Replacements in an antibody Fv directed at a PadR family regulator

The target is a PadR family DNA-binding transcriptional regulator from Bacteroidota: MYSKELLKGTLSVIVLNILAENGRMYGYEIFQKVKELSDGKILLKDGSLYPALQKMKKEGLLTCEEVYIGKRIRKYYLLTKKGKEEKVHYLEELQDFIATISKVINPQLKIS

The starting Fv, with VH and VL each numbered sequentially, is: VH: QITLKESGPTLVKPTQTLTLTCTVSGFSVSSAVIHWIRQPPGKALEWLGVIWVLGEKFYNAAFMSRLTITKDNSKNQVVLTMNNMDPVDTATYYCARELGPLLAFDYWGQGTLVTVSS VL: DIQMTQSPSSLSASVGDRVTITCKASQDVRKLLAWYQQKPGKAPKLLIYDASKRHTGVPDRFSGSGYGTDFTFTISSLQPEDIATYFCQQLRKAPFTFGQGTKLEIK

All structures and binding effects described here are predicted rather than measured, and may be mistaken.

Mutant 1 has methionine in place of VH Leu103, a CDR-H3 residue that rests against target Arg24, Val67 and Tyr76. Predicted affinity decreases sharply. The complex cannot be modelled reliably, so the new contacts are unknown, but a flexible, unbranched side chain may fit this patch less well than leucine.

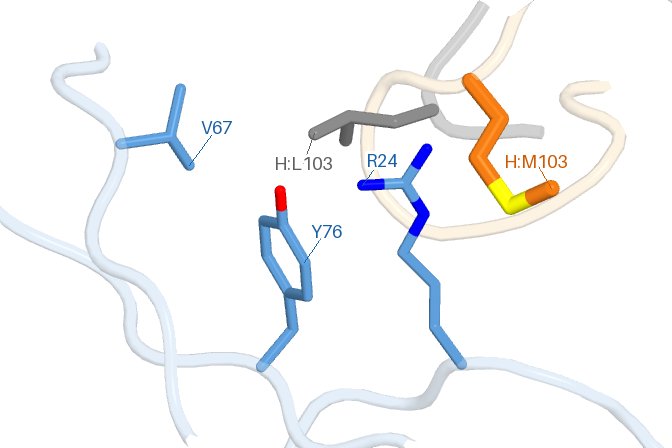
Methionine (orange) in place of VH Leu103 (gray), with target Arg24, Val67 and Tyr76 in blue. Dashes in these pictures mark polar contacts in a single prediction; the text goes by what most predictions agree on, which may be fewer bonds.

Mutant 2 carries serine in place of VH Pro101 in CDR-H3, where proline has a backbone hydrogen bond with target Arg24. The replacement is predicted to be beneficial, and this mutant becomes the working design. Serine bonds to Arg24 main chain to main chain, a geometry that removal of the rigid proline ring may make easier.

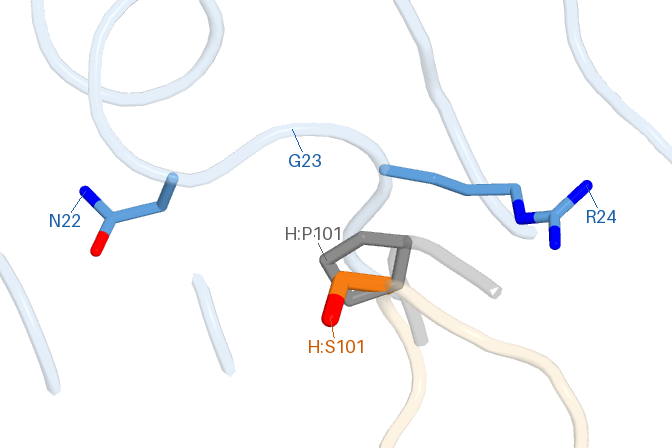
Serine in place of VH Pro101, beside target Asn22, Gly23 and Arg24.

Mutant 3 puts serine in place of VH Gly100, another CDR-H3 residue with a backbone hydrogen bond to target Arg24. Predicted affinity increases, and the serine is carried forward. It keeps that bond, adds a hydrogen bond to target Glu29 and lies against target Tyr76. A small hydroxyl-bearing side chain probably fills unused space while giving the carboxylate a partner.

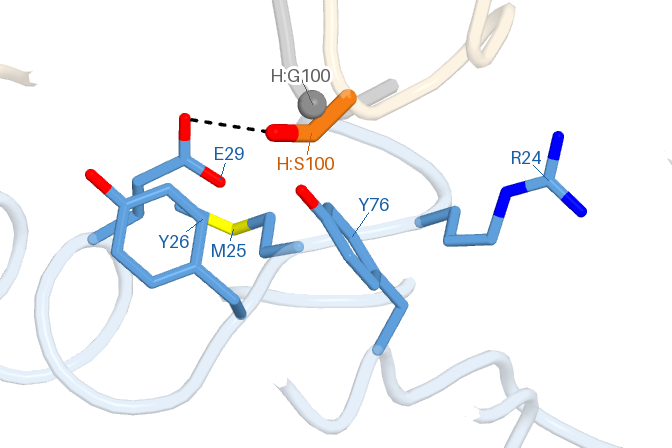
Serine in place of VH Gly100, with target Arg24, Glu29 and Tyr76.

Mutant 4 has aspartate in place of VH Glu56, which forms salt bridges from CDR-H2 to target Arg72 and Arg74. The change is predicted to be neutral and is not retained. The shorter acid pairs only with Arg74, suggesting that the bridge to Arg72 adds little.

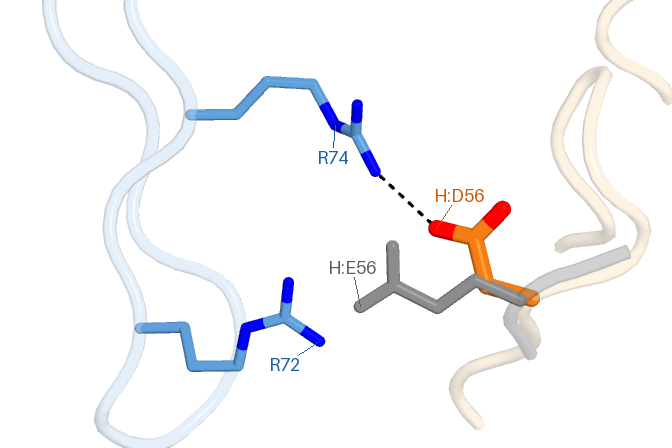
Aspartate in place of VH Glu56, near target Arg72 and Arg74.

Mutant 5 introduces glutamine in place of VL Asp50, the CDR-L2 salt-bridge partner of target Arg24. This is predicted to be deleterious, so aspartate stays. Glutamine only grazes the arginine. VH Ser100 and VH Leu102 also lose their backbone hydrogen bonds to it, and VH Leu103 loses contact with target Val67. The negative charge likely holds Arg24 where CDR-H3 can engage it.

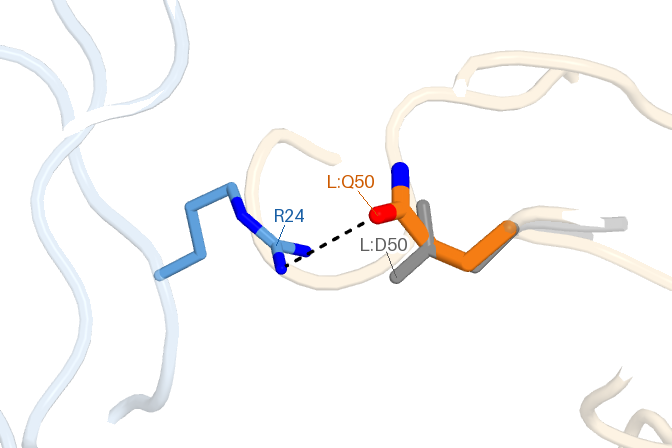
Glutamine in place of VL Asp50, with target Arg24.

Mutant 6 has tyrosine in place of VH Phe58, whose ring in CDR-H2 lies against target Ile69 and Gly70. Predicted affinity is essentially unchanged, and the working design keeps phenylalanine. Tyrosine meets the same residues, so the shared aromatic ring appears to supply the contact, with little help from the hydroxyl.

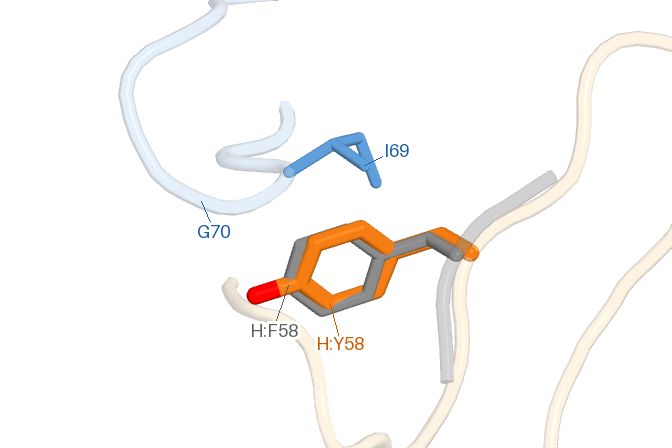
Tyrosine in place of VH Phe58, alongside target Ile69 and Gly70.

Mutant 7 carries tryptophan in place of VL Lys31, a CDR-L1 residue whose positive charge sits close to that of target Arg24. The replacement is predicted to be strongly deleterious and is dropped. Tryptophan contacts target Arg24, Val67 and Tyr76, but neighbouring VL Leu32 no longer touches target Glu65. The bulky ring may shift how the Fv docks, at a cost that outweighs the new contacts and any relief of charge repulsion.

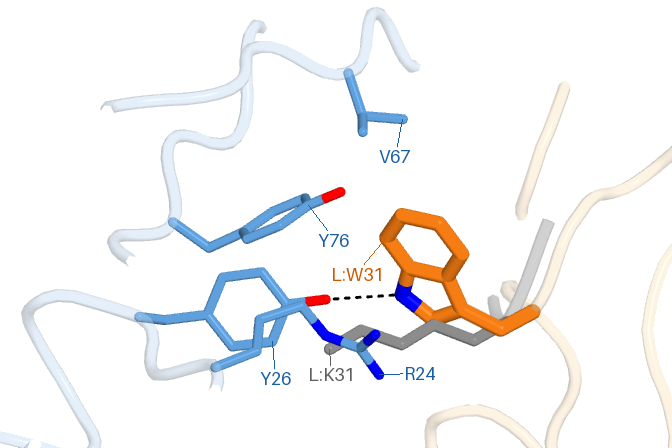
Tryptophan in place of VL Lys31, with the earlier binder superimposed on the new pose, near target Arg24, Tyr26, Val67 and Tyr76.

Mutant 8 puts asparagine in place of VH Glu56, removing the charge that pairs with target Arg72 and Arg74. The predicted effect is neutral, and glutamate remains. Asparagine makes only marginal contact with Arg74. Together with the aspartate result, this suggests that these salt bridges bring little net benefit, perhaps because water competes well for the charged groups.

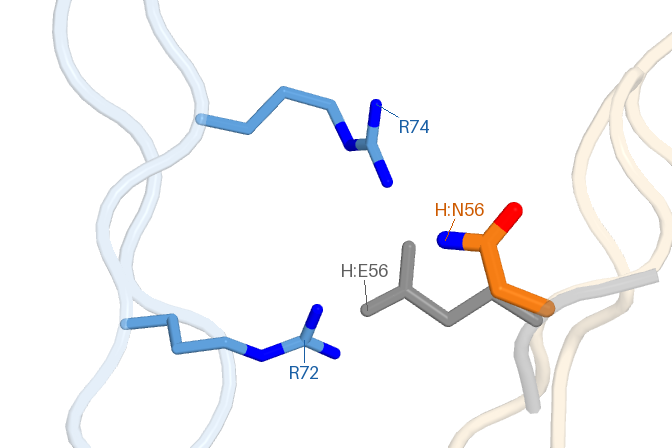
Asparagine in place of VH Glu56, with target Arg72 and Arg74.

Mutant 9 has leucine in place of VH Ser100, which hydrogen-bonds to target Glu29, touches Tyr76 and has a backbone bond with Arg24. A large decrease in predicted affinity follows, and serine is kept. Leucine presses against target Tyr26, Glu29 and Tyr76 without those hydrogen bonds, and VH Ser101 loses its main-chain pairing with target Arg24. The site seems too tight and polar for a larger hydrophobic group.

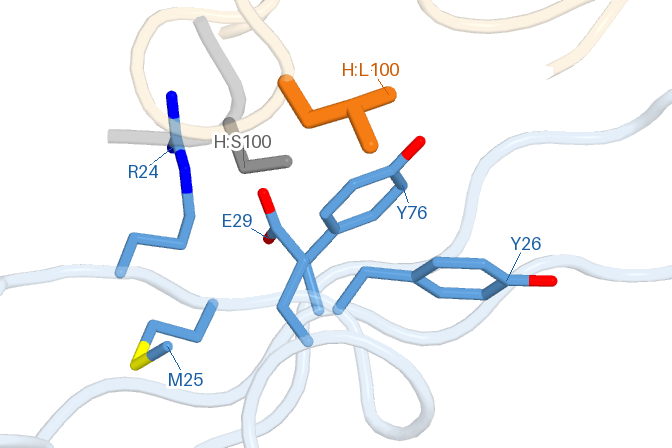
Leucine in place of VH Ser100, among target Arg24, Tyr26, Glu29 and Tyr76.

Mutant 10 introduces isoleucine in place of VH Leu103, at the patch formed by target Arg24, Val67 and Tyr76. Predicted affinity holds about level, so leucine stays. Isoleucine preserves the same contacts. Set beside methionine, it suggests that a branched aliphatic shape matters here and that hydrophobicity alone is not enough.

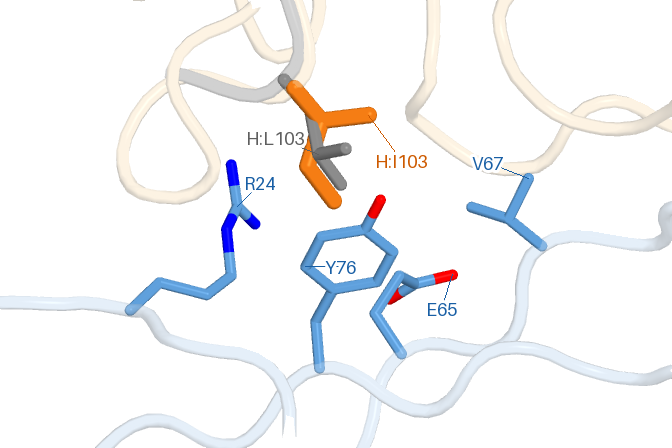
Isoleucine in place of VH Leu103, with target Arg24, Glu65, Val67 and Tyr76.

Mutant 11 carries tyrosine in place of VH Leu54, a CDR-H2 residue that leans on target Tyr28. The replacement is predicted to be neutral and is not adopted. Tyrosine maintains that contact and adds a hydrogen bond to target Arg74, which may do little more than replace bonds both groups would make with water.

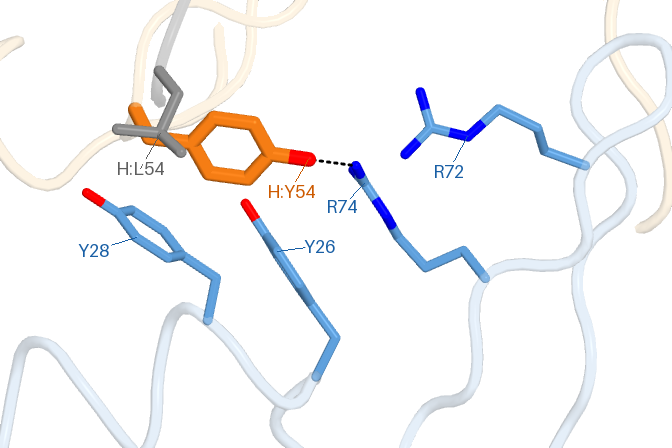
Tyrosine in place of VH Leu54, near target Tyr26, Tyr28, Arg72 and Arg74.

Mutant 12 has valine in place of VL Ala94 in CDR-L3, whose main chain hydrogen-bonds to that of target Tyr68. There is no clear change in predicted affinity, and alanine remains. Valine keeps the bond and reaches target Ile69. The position probably contributes mainly through its backbone, which either residue can supply.

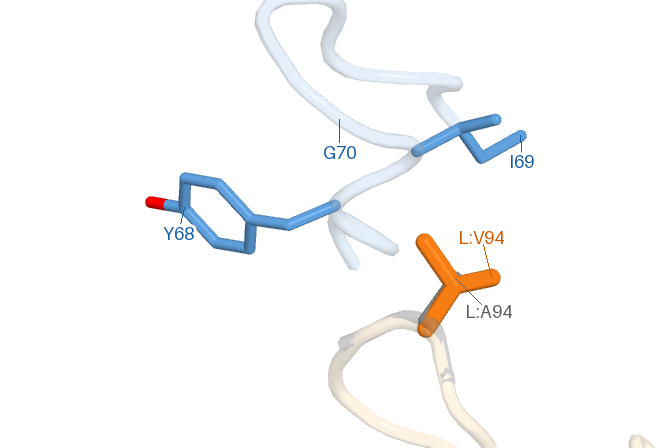
Valine in place of VL Ala94, beside target Tyr68, Ile69 and Gly70.

Mutant 13 puts isoleucine in place of VH Val53, which contacts target Tyr28 from CDR-H2. This is predicted to be neutral, leaving the working design as it is. Isoleucine spreads across target Tyr26, Tyr28 and Glu29, and the contacts do not explain why the wider footprint brings no gain.

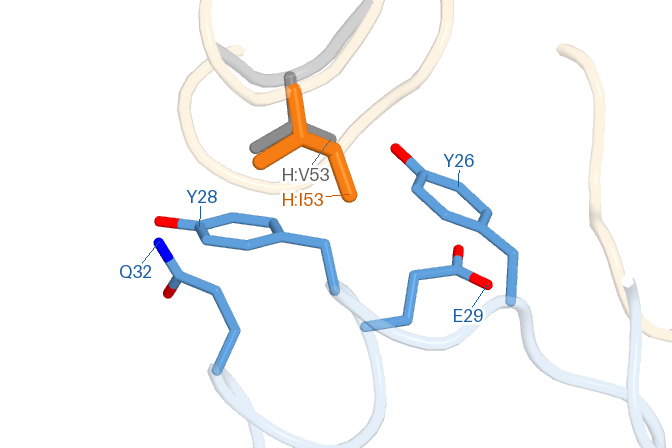
Isoleucine in place of VH Val53, with target Tyr26, Tyr28, Glu29 and Gln32.

Mutant 14 has tyrosine in place of VL Arg30, the CDR-L1 residue that forms a salt bridge with target Glu65. Predicted affinity decreases steeply, and arginine is retained. No dependable binding geometry emerges for the mutant. Loss of the charge pair is a plausible cause, although poor accommodation of the ring could also contribute.

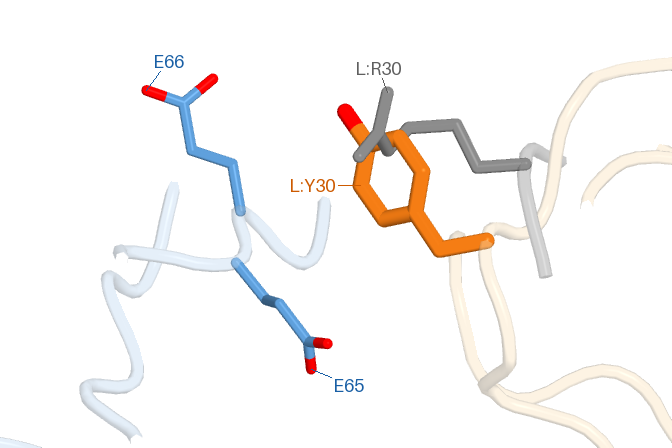
Tyrosine in place of VL Arg30, with target Glu65 and Glu66.

Mutant 15 carries glycine in place of VH Leu54, removing the side chain that rests on target Tyr28. Predicted affinity increases, and glycine joins the working design. It only brushes target Tyr26 and Tyr28, but adjacent VH Val53 gains a backbone hydrogen bond to Tyr26. Glycine may let CDR-H2 adopt a conformation less accessible with either leucine or tyrosine.

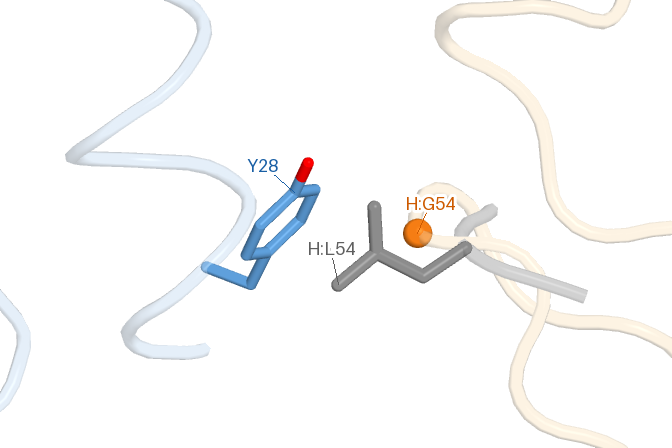
Glycine in place of VH Leu54, near target Tyr28.

Mutant 16 restores glycine in place of VH Ser100, which engages target Arg24, Glu29 and Tyr76. The reversal is predicted to be deleterious, so serine stays. Glycine keeps the backbone bond to Arg24 but gives up the other contacts. Elsewhere, VH Glu98 gains a hydrogen bond to target Tyr76, VH Ser101 touches target Gly23 and VL Ala94 touches target Ile69. These gains apparently do not compensate for the missing serine side chain, in agreement with mutant 3.

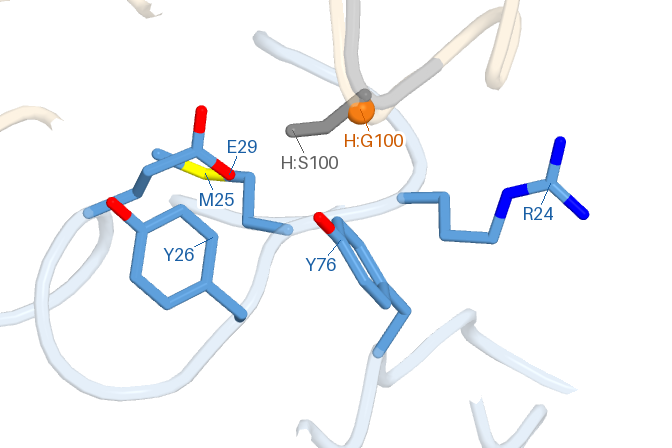
Glycine in place of VH Ser100, with target Arg24, Glu29 and Tyr76.

The best design overall is mutant 15, which combines serine in place of VH Gly100, serine in place of VH Pro101 and glycine in place of VH Leu54. Its predicted affinity is far higher than that of the starting Fv, and its interface is modelled with confidence. Its sequence is: VH: QITLKESGPTLVKPTQTLTLTCTVSGFSVSSAVIHWIRQPPGKALEWLGVIWVGGEKFYNAAFMSRLTITKDNSKNQVVLTMNNMDPVDTATYYCARELSSLLAFDYWGQGTLVTVSS VL: DIQMTQSPSSLSASVGDRVTITCKASQDVRKLLAWYQQKPGKAPKLLIYDASKRHTGVPDRFSGSGYGTDFTFTISSLQPEDIATYFCQQLRKAPFTFGQGTKLEIK

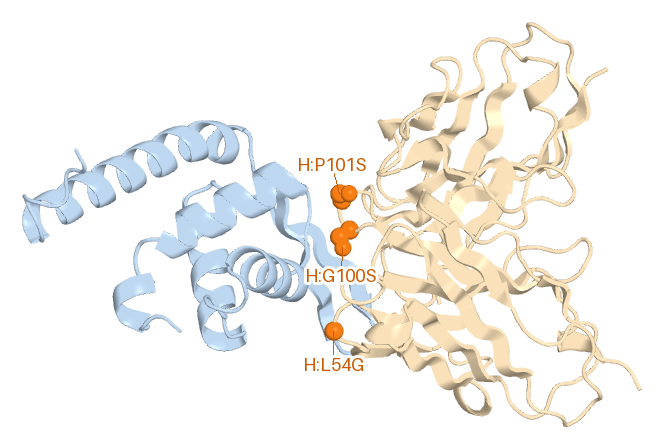
The whole final complex, with the target in pale blue, the Fv in pale orange and the side chains that differ from the start as orange spheres.

The predictions favor a binder that surrounds target Arg24, with an acid at VL 50 and backbone hydrogen bonds involving VH 100 to 102. Within that loop, they prefer a small hydrogen-bonding serine at VH 100 facing target Glu29, serine over proline at VH 101, and leucine or isoleucine at VH 103 against target Val67 and Tyr76. They also favor arginine at VL 30 opposite target Glu65, and glycine at VH 54. The modelled interface further rests on VH Trp52, against target Tyr26, Ile69 and Arg74, and on VL Arg92, along target Glu65, Glu66 and Tyr68, although no mutant tests either position.

Similar side chains appear interchangeable at VH 53, VH 58 and VL 94, and the charge at VH 56 seems dispensable. The predictions disfavor hydrophobic bulk at VH 100 or VL 31, methionine at VH 103, and the uncharged replacements tried at VL 30 and VL 50. Extra contact alone brings no predicted gain, whereas small residues that accompany better hydrogen bonding by the VH loops do.